The target was a NIPSNAP domain-containing protein from a Chloroflexota bacterium, and the binder was a nanobody.

Target sequence: MAIVHRRTFFGKPGEGDKIIALLKQGEKLFIKFGMKYKARILSDYNSGRTDRIIWEWEVSSLGQLDADMEKAMKDPKAGAEFGAWFGKLTPLITHAEVDNLAVK

Starting binder sequence: QVQLQESGGGLVAAGGSLRLSCAASGNSSPIYAMGWYRQAPGKERELVASIKILGELNYADSVKGRFTISRDNAKNTVYLAMASLKPEDTAVYYCAARQAVNWSSSHVRESEYDYWGQGTQVTVSS

A model of the two together, with the target as the first chain:
Amino acid sequence: MAIVHRRTFFGKPGEGDKIIALLKQGEKLFIKFGMKYKARILSDYNSGRTDRIIWEWEVSSLGQLDADMEKAMKDPKAGAEFGAWFGKLTPLITHAEVDNLAVK
Amino acid sequence: QVQLQESGGGLVAAGGSLRLSCAASGNSSPIYAMGWYRQAPGKERELVASIKILGELNYADSVKGRFTISRDNAKNTVYLAMASLKPEDTAVYYCAARQAVNWSSSHVRESEYDYWGQGTQVTVSS
């Protein structure tokens, strides 16, 4: 069963493009530490939800996703690099939401 | 080794507001999730609100629209802004924190929190 793991970032006014750039950097960071998934970044197209950015990963198992992250975080470099990336992203958003969606 | 210090509790009239703070110290790595739980006398401890390092929010239905959780990652501090307080909100409010990453979910189960504060009393009078 395929699962779409969706993160929606609710950007502060005007920050959408910066969020997109950081998510592209984040994809490279995740791949560096062994987490390569089919992914896409989506932004609003004429729906009036400016600065709302969606990041989707297609995974076969949420348990495996969490196990992959746990394995990656055993490397001290991963802790430092993810921490720095989190620190750049969080000031640009008001909040985020996670949805896990089964592909039918 | 992580220490949580709550502040901001007290006595307030119904309809009033309070702002709780919880500062974390002693951590050597980022704190992935922080949250507020509450326990009234004779009742089980229950989630009030939680926030993860990327801003993933979770609120109890009973407080949604009235309470706002927020987080200052640089200060390792979580806040709970409480508005439109009711006598039913009377409880000891506990801060909780988790260091381990839980990437796939928007929430953390109560049993997964690693550190707990001593609690701060909130009393809402009519």

Every structure, contact and change in binding described here was predicted by a computational model, and none was measured in an assay. Residues are numbered sequentially along each chain.

The first variant carried two replacements in the binder's second binding loop (CDR2), Leu54Tyr and Glu56Phe. In the parent, the name used throughout for the best design so far, Leu54 lay against the target's Phe86 and Leu89, and Glu56 formed a salt bridge with its Arg7. When the two replacements were put into the binder, predicted affinity for the target fell, and the parent was retained. The modelled pose shifted: Tyr54 met Met69, Met73, Phe82 and Phe86, and Phe56 met Arg7, Phe9 and Ala96, while Gly55 lost its backbone hydrogen bond to Ala96. The larger aromatic side chains may have fitted only by displacing the loop.

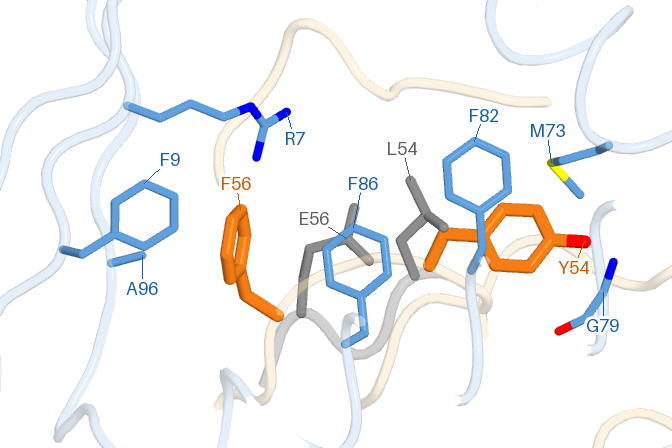
Leu54Tyr and Glu56Phe near target residues Arg7, Phe9, Phe86 and Ala96, with the old side chains in gray, the new ones in orange and the target's residues in blue; the old binder is laid onto the new pose. Only one of the repeated predictions is pictured each time, with dashes for its possible hydrogen bonds; a bond that most other predictions lack is treated as absent in the text.

The second variant combined Tyr32Phe in CDR1, Ile53Tyr and Gly55Thr in CDR2, and Ser104Tyr in CDR3. In the parent, Tyr32 had no steady contact, Ile53 lay against the target's Phe86, and Gly55 shared a backbone hydrogen bond with Ala96. Ser104 touched Leu62, hydrogen-bonded to Asp66 through its side chain, and made backbone hydrogen bonds to Asp66 and Asn100. The variant was scored, and the computed verdict was a large loss; the parent stood. The model gave no reliable placement of the new side chains. Tyrosine is much larger than serine and may have been too bulky at position 104, although the four changes were not separated.

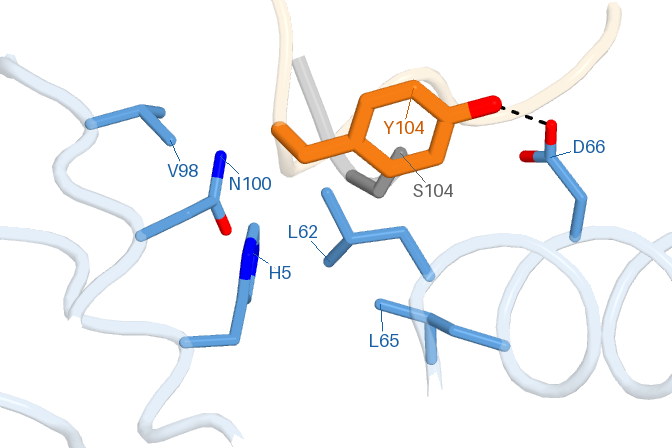
Ser104Tyr in the binder, with target residues Leu62, Leu65, Asp66 and Asn100 among those drawn.

Next came Asn102Ile and Ser105Ala, both in CDR3. Asn102 had only grazed the target's Asp66, and Ser105 its Val98. The pair left the binder weaker by prediction, and the parent was kept. Ile102 had no steady contact, and Ala105 came only marginally near Asp66. The pose also moved, costing Gly55 its hydrogen bond to Ala96, Leu57 its contact with His95 and Val101 its contact with Met69. These losses may have contributed, but the contacts do not show which replacement caused the shift.

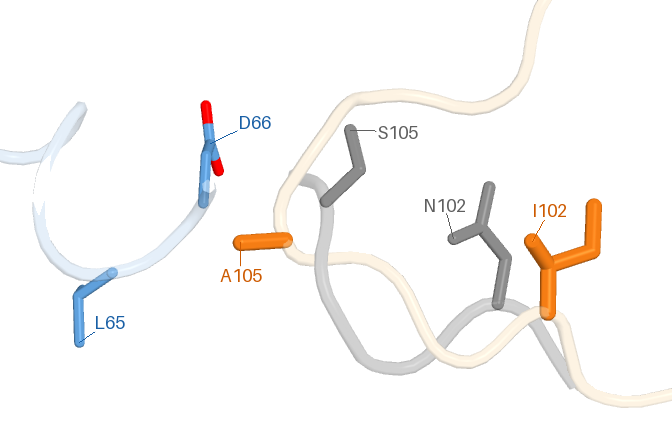
Asn102Ile and Ser105Ala near target residues Leu65 and Asp66, with the old binder laid onto the new pose.

The following variant paired Ile53Ser with Ser104Thr. Ile53 had rested on the target's Phe86, while Ser104 had contacted Leu62 and hydrogen-bonded to Asp66 and Asn100. In terms of binding the target, the pair presumably made the binder far inferior to the parent, which was carried on. No dependable contacts were modelled for either new residue. Serine at 53 is small and polar, so it probably offered Phe86 little apolar surface, but the share owed to Thr104 is unknown.

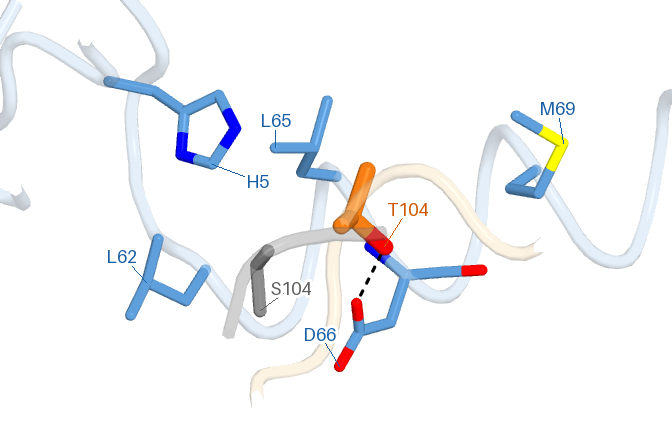
Ser104Thr in the binder, with target residues Leu62, Leu65, Asp66 and Met69 among those drawn.

Four replacements were then made together: Tyr32Gly, Leu54Ser, Glu56Tyr and Val101Arg. Tyr32 had no steady contact, Leu54 touched the target's Phe86 and Leu89, Glu56 paired with Arg7, and Val101 in CDR3 lay against Met69 and Met73. When these entered the binder, predicted affinity fell sharply, and the parent was unchanged. The interface could not be modelled with confidence. Ser54 probably sacrificed apolar contact, though any of the four may have done the damage.

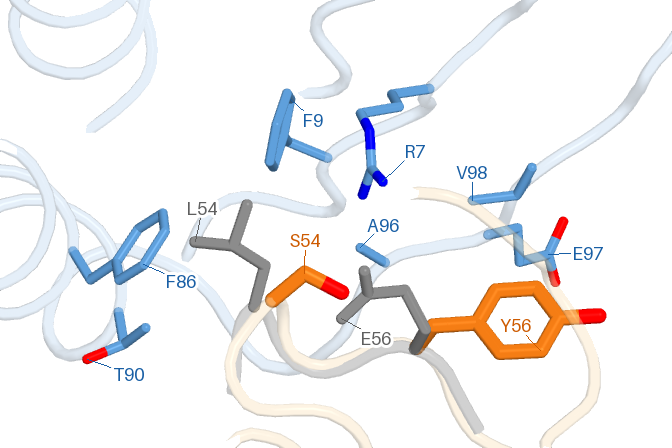
Leu54Ser and Glu56Tyr near target residues Arg7, Phe86, Thr90 and Ala96, with the variant laid onto the earlier design's pose.

Another fourfold variant contained Ile53Leu, Gly55Ser, Ser104Met and Ser105Arg. The residues replaced had, respectively, covered the target's Phe86, hydrogen-bonded through the backbone to Ala96, bound Asp66 and Asn100 beside Leu62, and brushed Val98. Scored against the parent, the variant was a marked loss by prediction, and it was not adopted. Its contacts were too uncertain to interpret. Methionine lacks the hydroxyl group of serine, so the side-chain hydrogen bond from position 104 to Asp66 was probably lost, but the other changes remain confounded with this one.

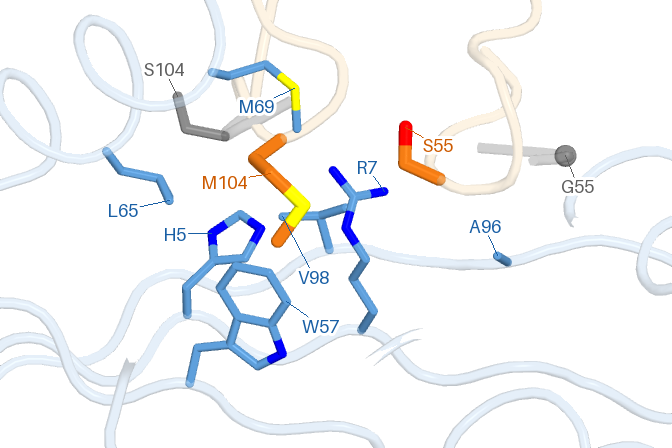
Gly55Ser and Ser104Met in the binder, with target residues Arg7, Leu65, Met69 and Ala96 among those drawn.

The next variant returned to CDR2 with Gly55Leu and Leu57Ile. Gly55 had offered the target only its backbone hydrogen bond to Ala96, and Leu57 had rested on His95. The two replacements left the binder stronger by prediction, and the variant became the new parent. Leu55 kept the hydrogen bond to Ala96 and added contacts with Thr90, Ile93 and His95, while Ile57 still touched His95. The added apolar side chain at 55 is the likelier source of the gain, although the pair was not tested separately.

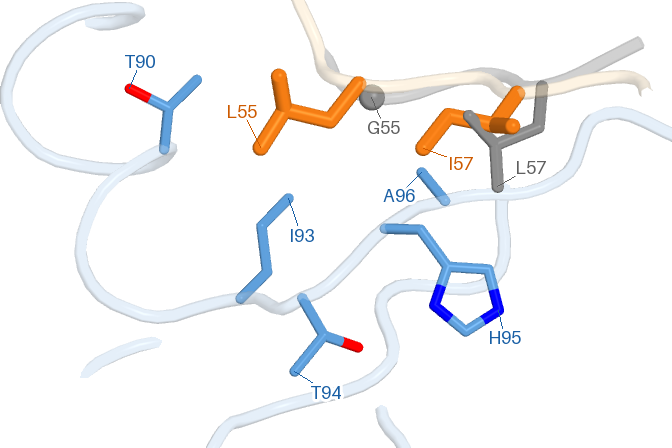
Gly55Leu and Leu57Ile near target residues Thr90, Ile93, His95 and Ala96.

On this new parent, four CDR3 residues were replaced: Arg98Ala, Val101Leu, Asn102Phe and Ser106Pro. Arg98 had no steady contact with the target, Val101 met Met69 and Met73, Asn102 only skimmed Asp66, and Ser106 lay against Val98. In terms of binding the target, the set presumably made the binder superior to the parent, and it was carried forward. Yet the modelled contacts hardly changed: Leu101 kept Met69 but not Met73, Phe102 still only skimmed Asp66, and Pro106 stayed on Val98. The contacts therefore do not explain the improvement.

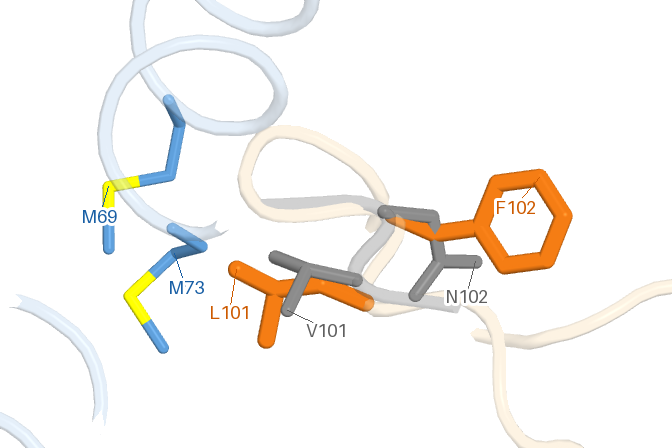
Val101Leu and Asn102Phe near target residues Met69 and Met73.

The next variant held Leu54Lys, Leu55Ile, Leu101Tyr and Ser104Pro. The parent's Leu54 touched the target's Phe86, Leu55 covered Thr90, Ile93 and His95, Leu101 met Met69, and Ser104 contacted Leu62 and Leu65 while hydrogen-bonding to Asp66 and Asn100. With these replacements in the binder, predicted affinity fell steeply, and the parent remained. No trustworthy set of new contacts emerged. A charged lysine is a poor match for Phe86, which may be part of the reason.

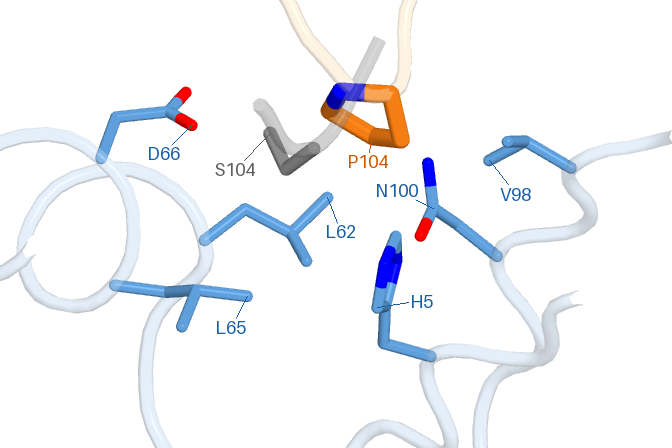
Ser104Pro in the binder, with target residues Leu62, Leu65, Asp66 and Asn100 among those drawn and the variant laid onto the earlier design's pose.

Leu55Arg and Ser104Val followed, altering the same contacts with Thr90, Ile93 and His95 and the same hydrogen bonds to the target's Asp66 and Asn100. The computed verdict was a severe loss, so the parent stayed. Here the interface was resolved. The side chain of Arg55 hydrogen-bonded to the backbone of Thr90 and Ile93, and Val104 kept its backbone bond to Asn100 but lost both hydrogen bonds to Asp66. Valine's apolar side chain cannot replace the one serine's had made, a plausible contribution to the loss.

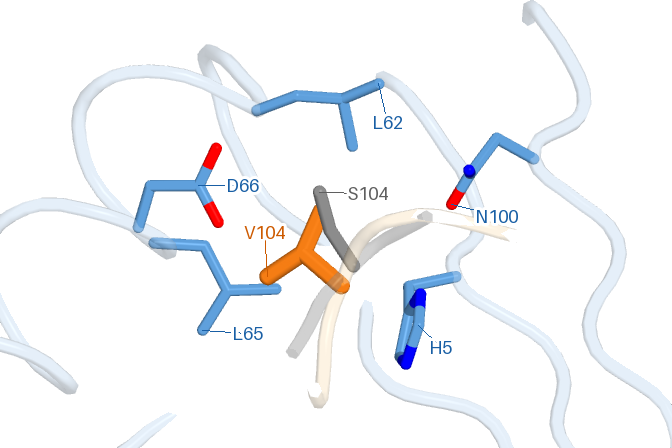
Ser104Val in the binder, with target residues Leu62, Leu65, Asp66 and Asn100 among those drawn.

A further variant brought together Leu55Gly, Glu56Phe, Ile57Lys and Leu101Met. Beyond the Leu55 contacts already described, Glu56 held its salt bridge to the target's Arg7, Ile57 touched His95 and hydrogen-bonded through the backbone to Ala96, and Leu101 lay on Met69. The combination left the binder much weaker by prediction, and the parent was retained. The new contacts could not be assigned reliably. Gly55 has no side chain with which to cover Thr90, Ile93 and His95, and this may have contributed.

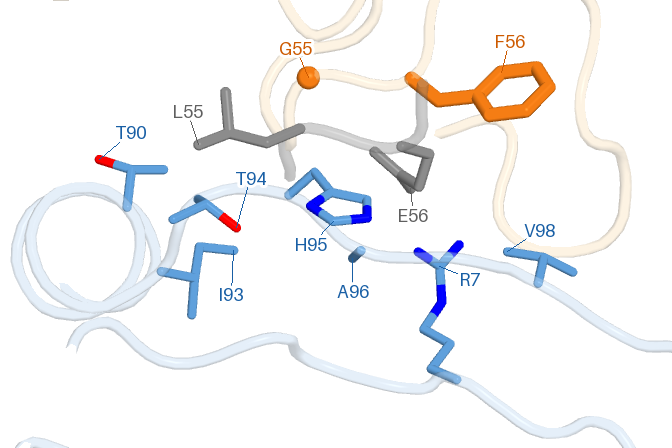
Leu55Gly and Glu56Phe in the binder, with target residues Arg7, Thr90, Ile93 and Ala96 among those drawn.

Ile53Met and Trp103Met were tested next. Ile53 lay on the target's Phe86. Trp103, in CDR3, touched Arg7, Phe30, Trp57, Leu65, Met69 and Phe86, and its backbone hydrogen-bonded to Arg7 and Asp66. In terms of binding the target, the pair presumably made the binder inferior to the parent, which was kept. Met53 still reached Phe86, but Met103 retained only Phe30, Trp57 and Met69 as packing partners, despite an added backbone hydrogen bond to His5. Methionine lacks tryptophan's broad aromatic surface, which probably accounts for the missing contacts.

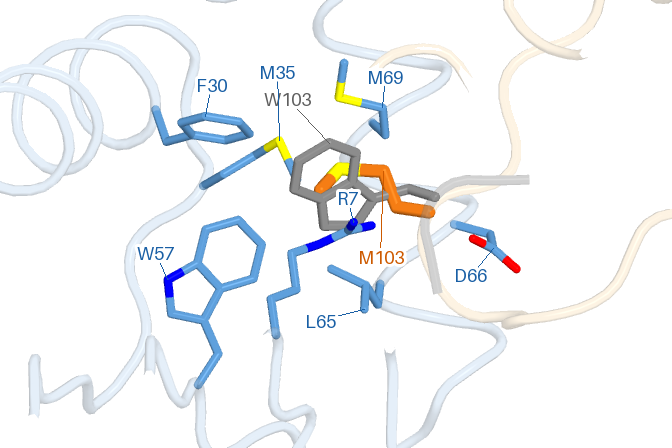
Trp103Met in the binder, with target residues Arg7, Phe30, Trp57 and Met69 among those drawn.

Tyr32Phe, Leu54Asp, Leu55Ile and Leu101Lys were then combined. In the parent, Tyr32 came marginally near the target's Met73 and Phe86, while the three leucines covered Phe86, the Thr90–His95 region and Met69, respectively. When these replacements were made, predicted affinity dropped by a large margin, and the parent was unchanged. The model did not settle on a reliable interface. Asp54 would have set a negative charge beside apolar Phe86, a probable but unisolated handicap.

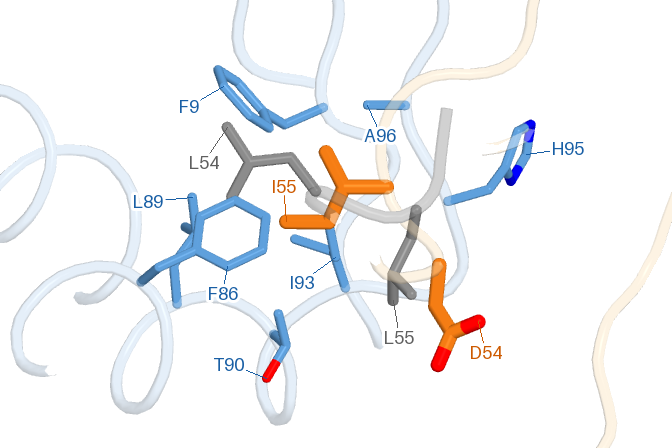
Leu54Asp and Leu55Ile in the binder, with target residues Phe86, Thr90, Ile93 and Ala96 among those drawn.

Trp103Phe and Pro106Phe affected the broad tryptophan contact and the proline resting on the target's Val98. The computed verdict was a heavy loss, and the parent stood. Phe103 preserved both backbone hydrogen bonds, to Arg7 and Asp66, but no longer touched Leu65 or Phe86; Phe106 stayed on Val98. Phenylalanine is smaller than tryptophan and may have left part of the surface uncovered.

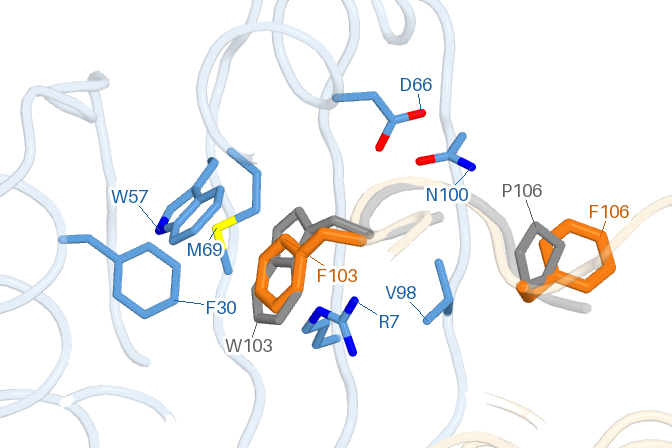
Trp103Phe and Pro106Phe in the binder, with target residues Arg7, Phe30, Met69 and Val98 among those drawn.

The next set was Glu56Asp, Ile57Pro, Phe102Gly and Pro106Met. Glu56 paired with the target's Arg7, Ile57 contacted His95 and Ala96, Phe102 skimmed Asp66, and Pro106 touched Val98. These changes left the binder far weaker by prediction, and the parent was carried on. The modelled interface was too uncertain to read, so the loss cannot be assigned to any one of them.

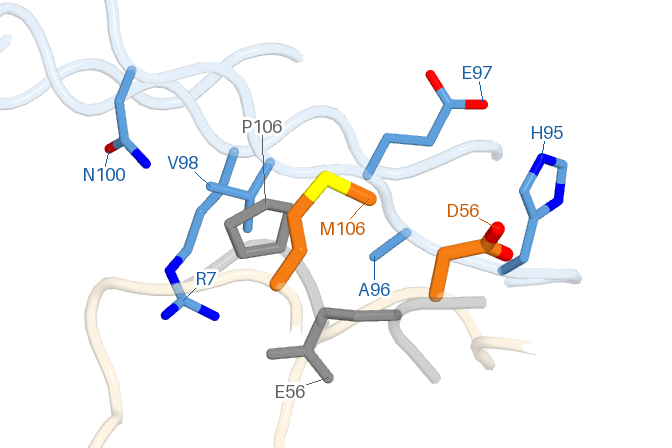
Glu56Asp and Pro106Met in the binder, with target residues Arg7, Ala96, Glu97 and Val98 among those drawn.

Glu56Leu was then paired with Ser105Arg. Glu56 still held the salt bridge to the target's Arg7, and Ser105 only grazed Val98. In terms of binding the target, the pair presumably made the binder superior to the parent, and it became the new one. Leu56 gave up the salt bridge but covered Ala96, Glu97 and Val98, while Arg105 made only marginal contact with Asp66 and Val98. Leucine's apolar side chain probably suited Ala96 and Val98, though the contribution of Arg105 was not isolated.

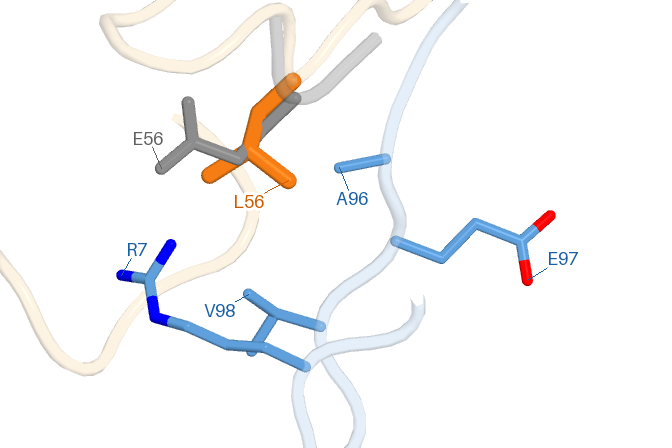
Glu56Leu near target residues Arg7, Ala96, Glu97 and Val98.

From this parent, Leu55Lys, Leu56Arg, Trp103Tyr and Ser104Thr were introduced, disturbing both leucine contacts in CDR2 and the Trp103 and Ser104 contacts in CDR3. With them in the binder, predicted affinity fell greatly, and the parent was retained. Arg56 formed a salt bridge with the target's Glu97, and Thr104 kept its side-chain hydrogen bond to Asp66. However, Tyr103 lost Trp57, Leu65 and the backbone bond to Asp66, and Lys55 came close to the target's Lys12, where like charges would be expected to repel.

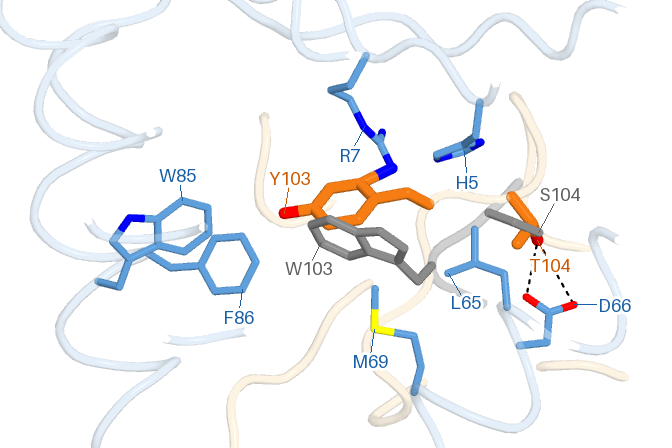
Trp103Tyr and Ser104Thr in the binder, with target residues Arg7, Leu65, Asp66 and Phe86 among those drawn.

The best design overall was therefore the parent of that last variant, the one that had gained Leu56 and Arg105. It was predicted to bind far better than the starting binder.

Final binder sequence: QVQLQESGGGLVAAGGSLRLSCAASGNSSPIYAMGWYRQAPGKERELVASIKILLLINYADSVKGRFTISRDNAKNTVYLAMASLKPEDTAVYYCAAAQALFWSRPHVRESEYDYWGQGTQVTVSS

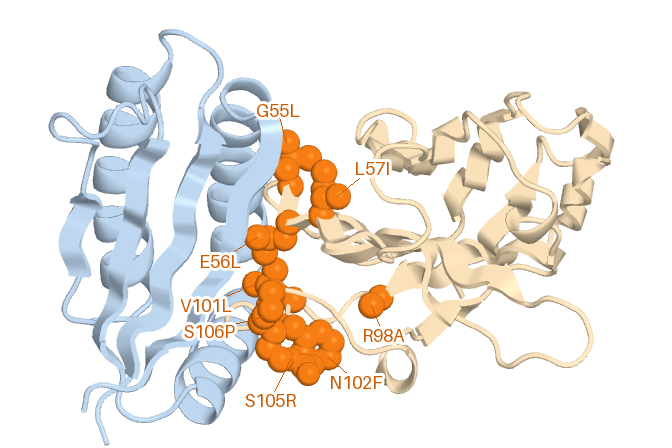
The whole final complex, with the target in pale blue, the binder in pale orange and the side chains that differ from the start as orange spheres.

Taken together, the predictions favor a binder that meets this target with an apolar CDR2 and a CDR3 anchored by tryptophan and serine. At 53 and 54, isoleucine and leucine served Phe86 and its neighbors; every variant that replaced either was predicted to be weaker, so polar or charged residues there are best avoided. At 55, leucine is favored for Thr90, Ile93 and His95, and at 56, leucine for Ala96 and Val98, even at the cost of the salt bridge to Arg7. Isoleucine at 57 accompanied a gain, but its own effect is unknown.

In CDR3, position 103 appears to need the breadth of tryptophan, since methionine, phenylalanine and tyrosine all appeared in weaker variants. Position 104 appears to need a small serine able to hydrogen-bond to Asp66; even threonine featured only in large predicted losses. Leucine at 101, facing Met69, and proline at 106, on Val98, belonged to an improved combination and are reasonable to keep. Most of these replacements were tested in company, so the preferences at single positions remain tentative.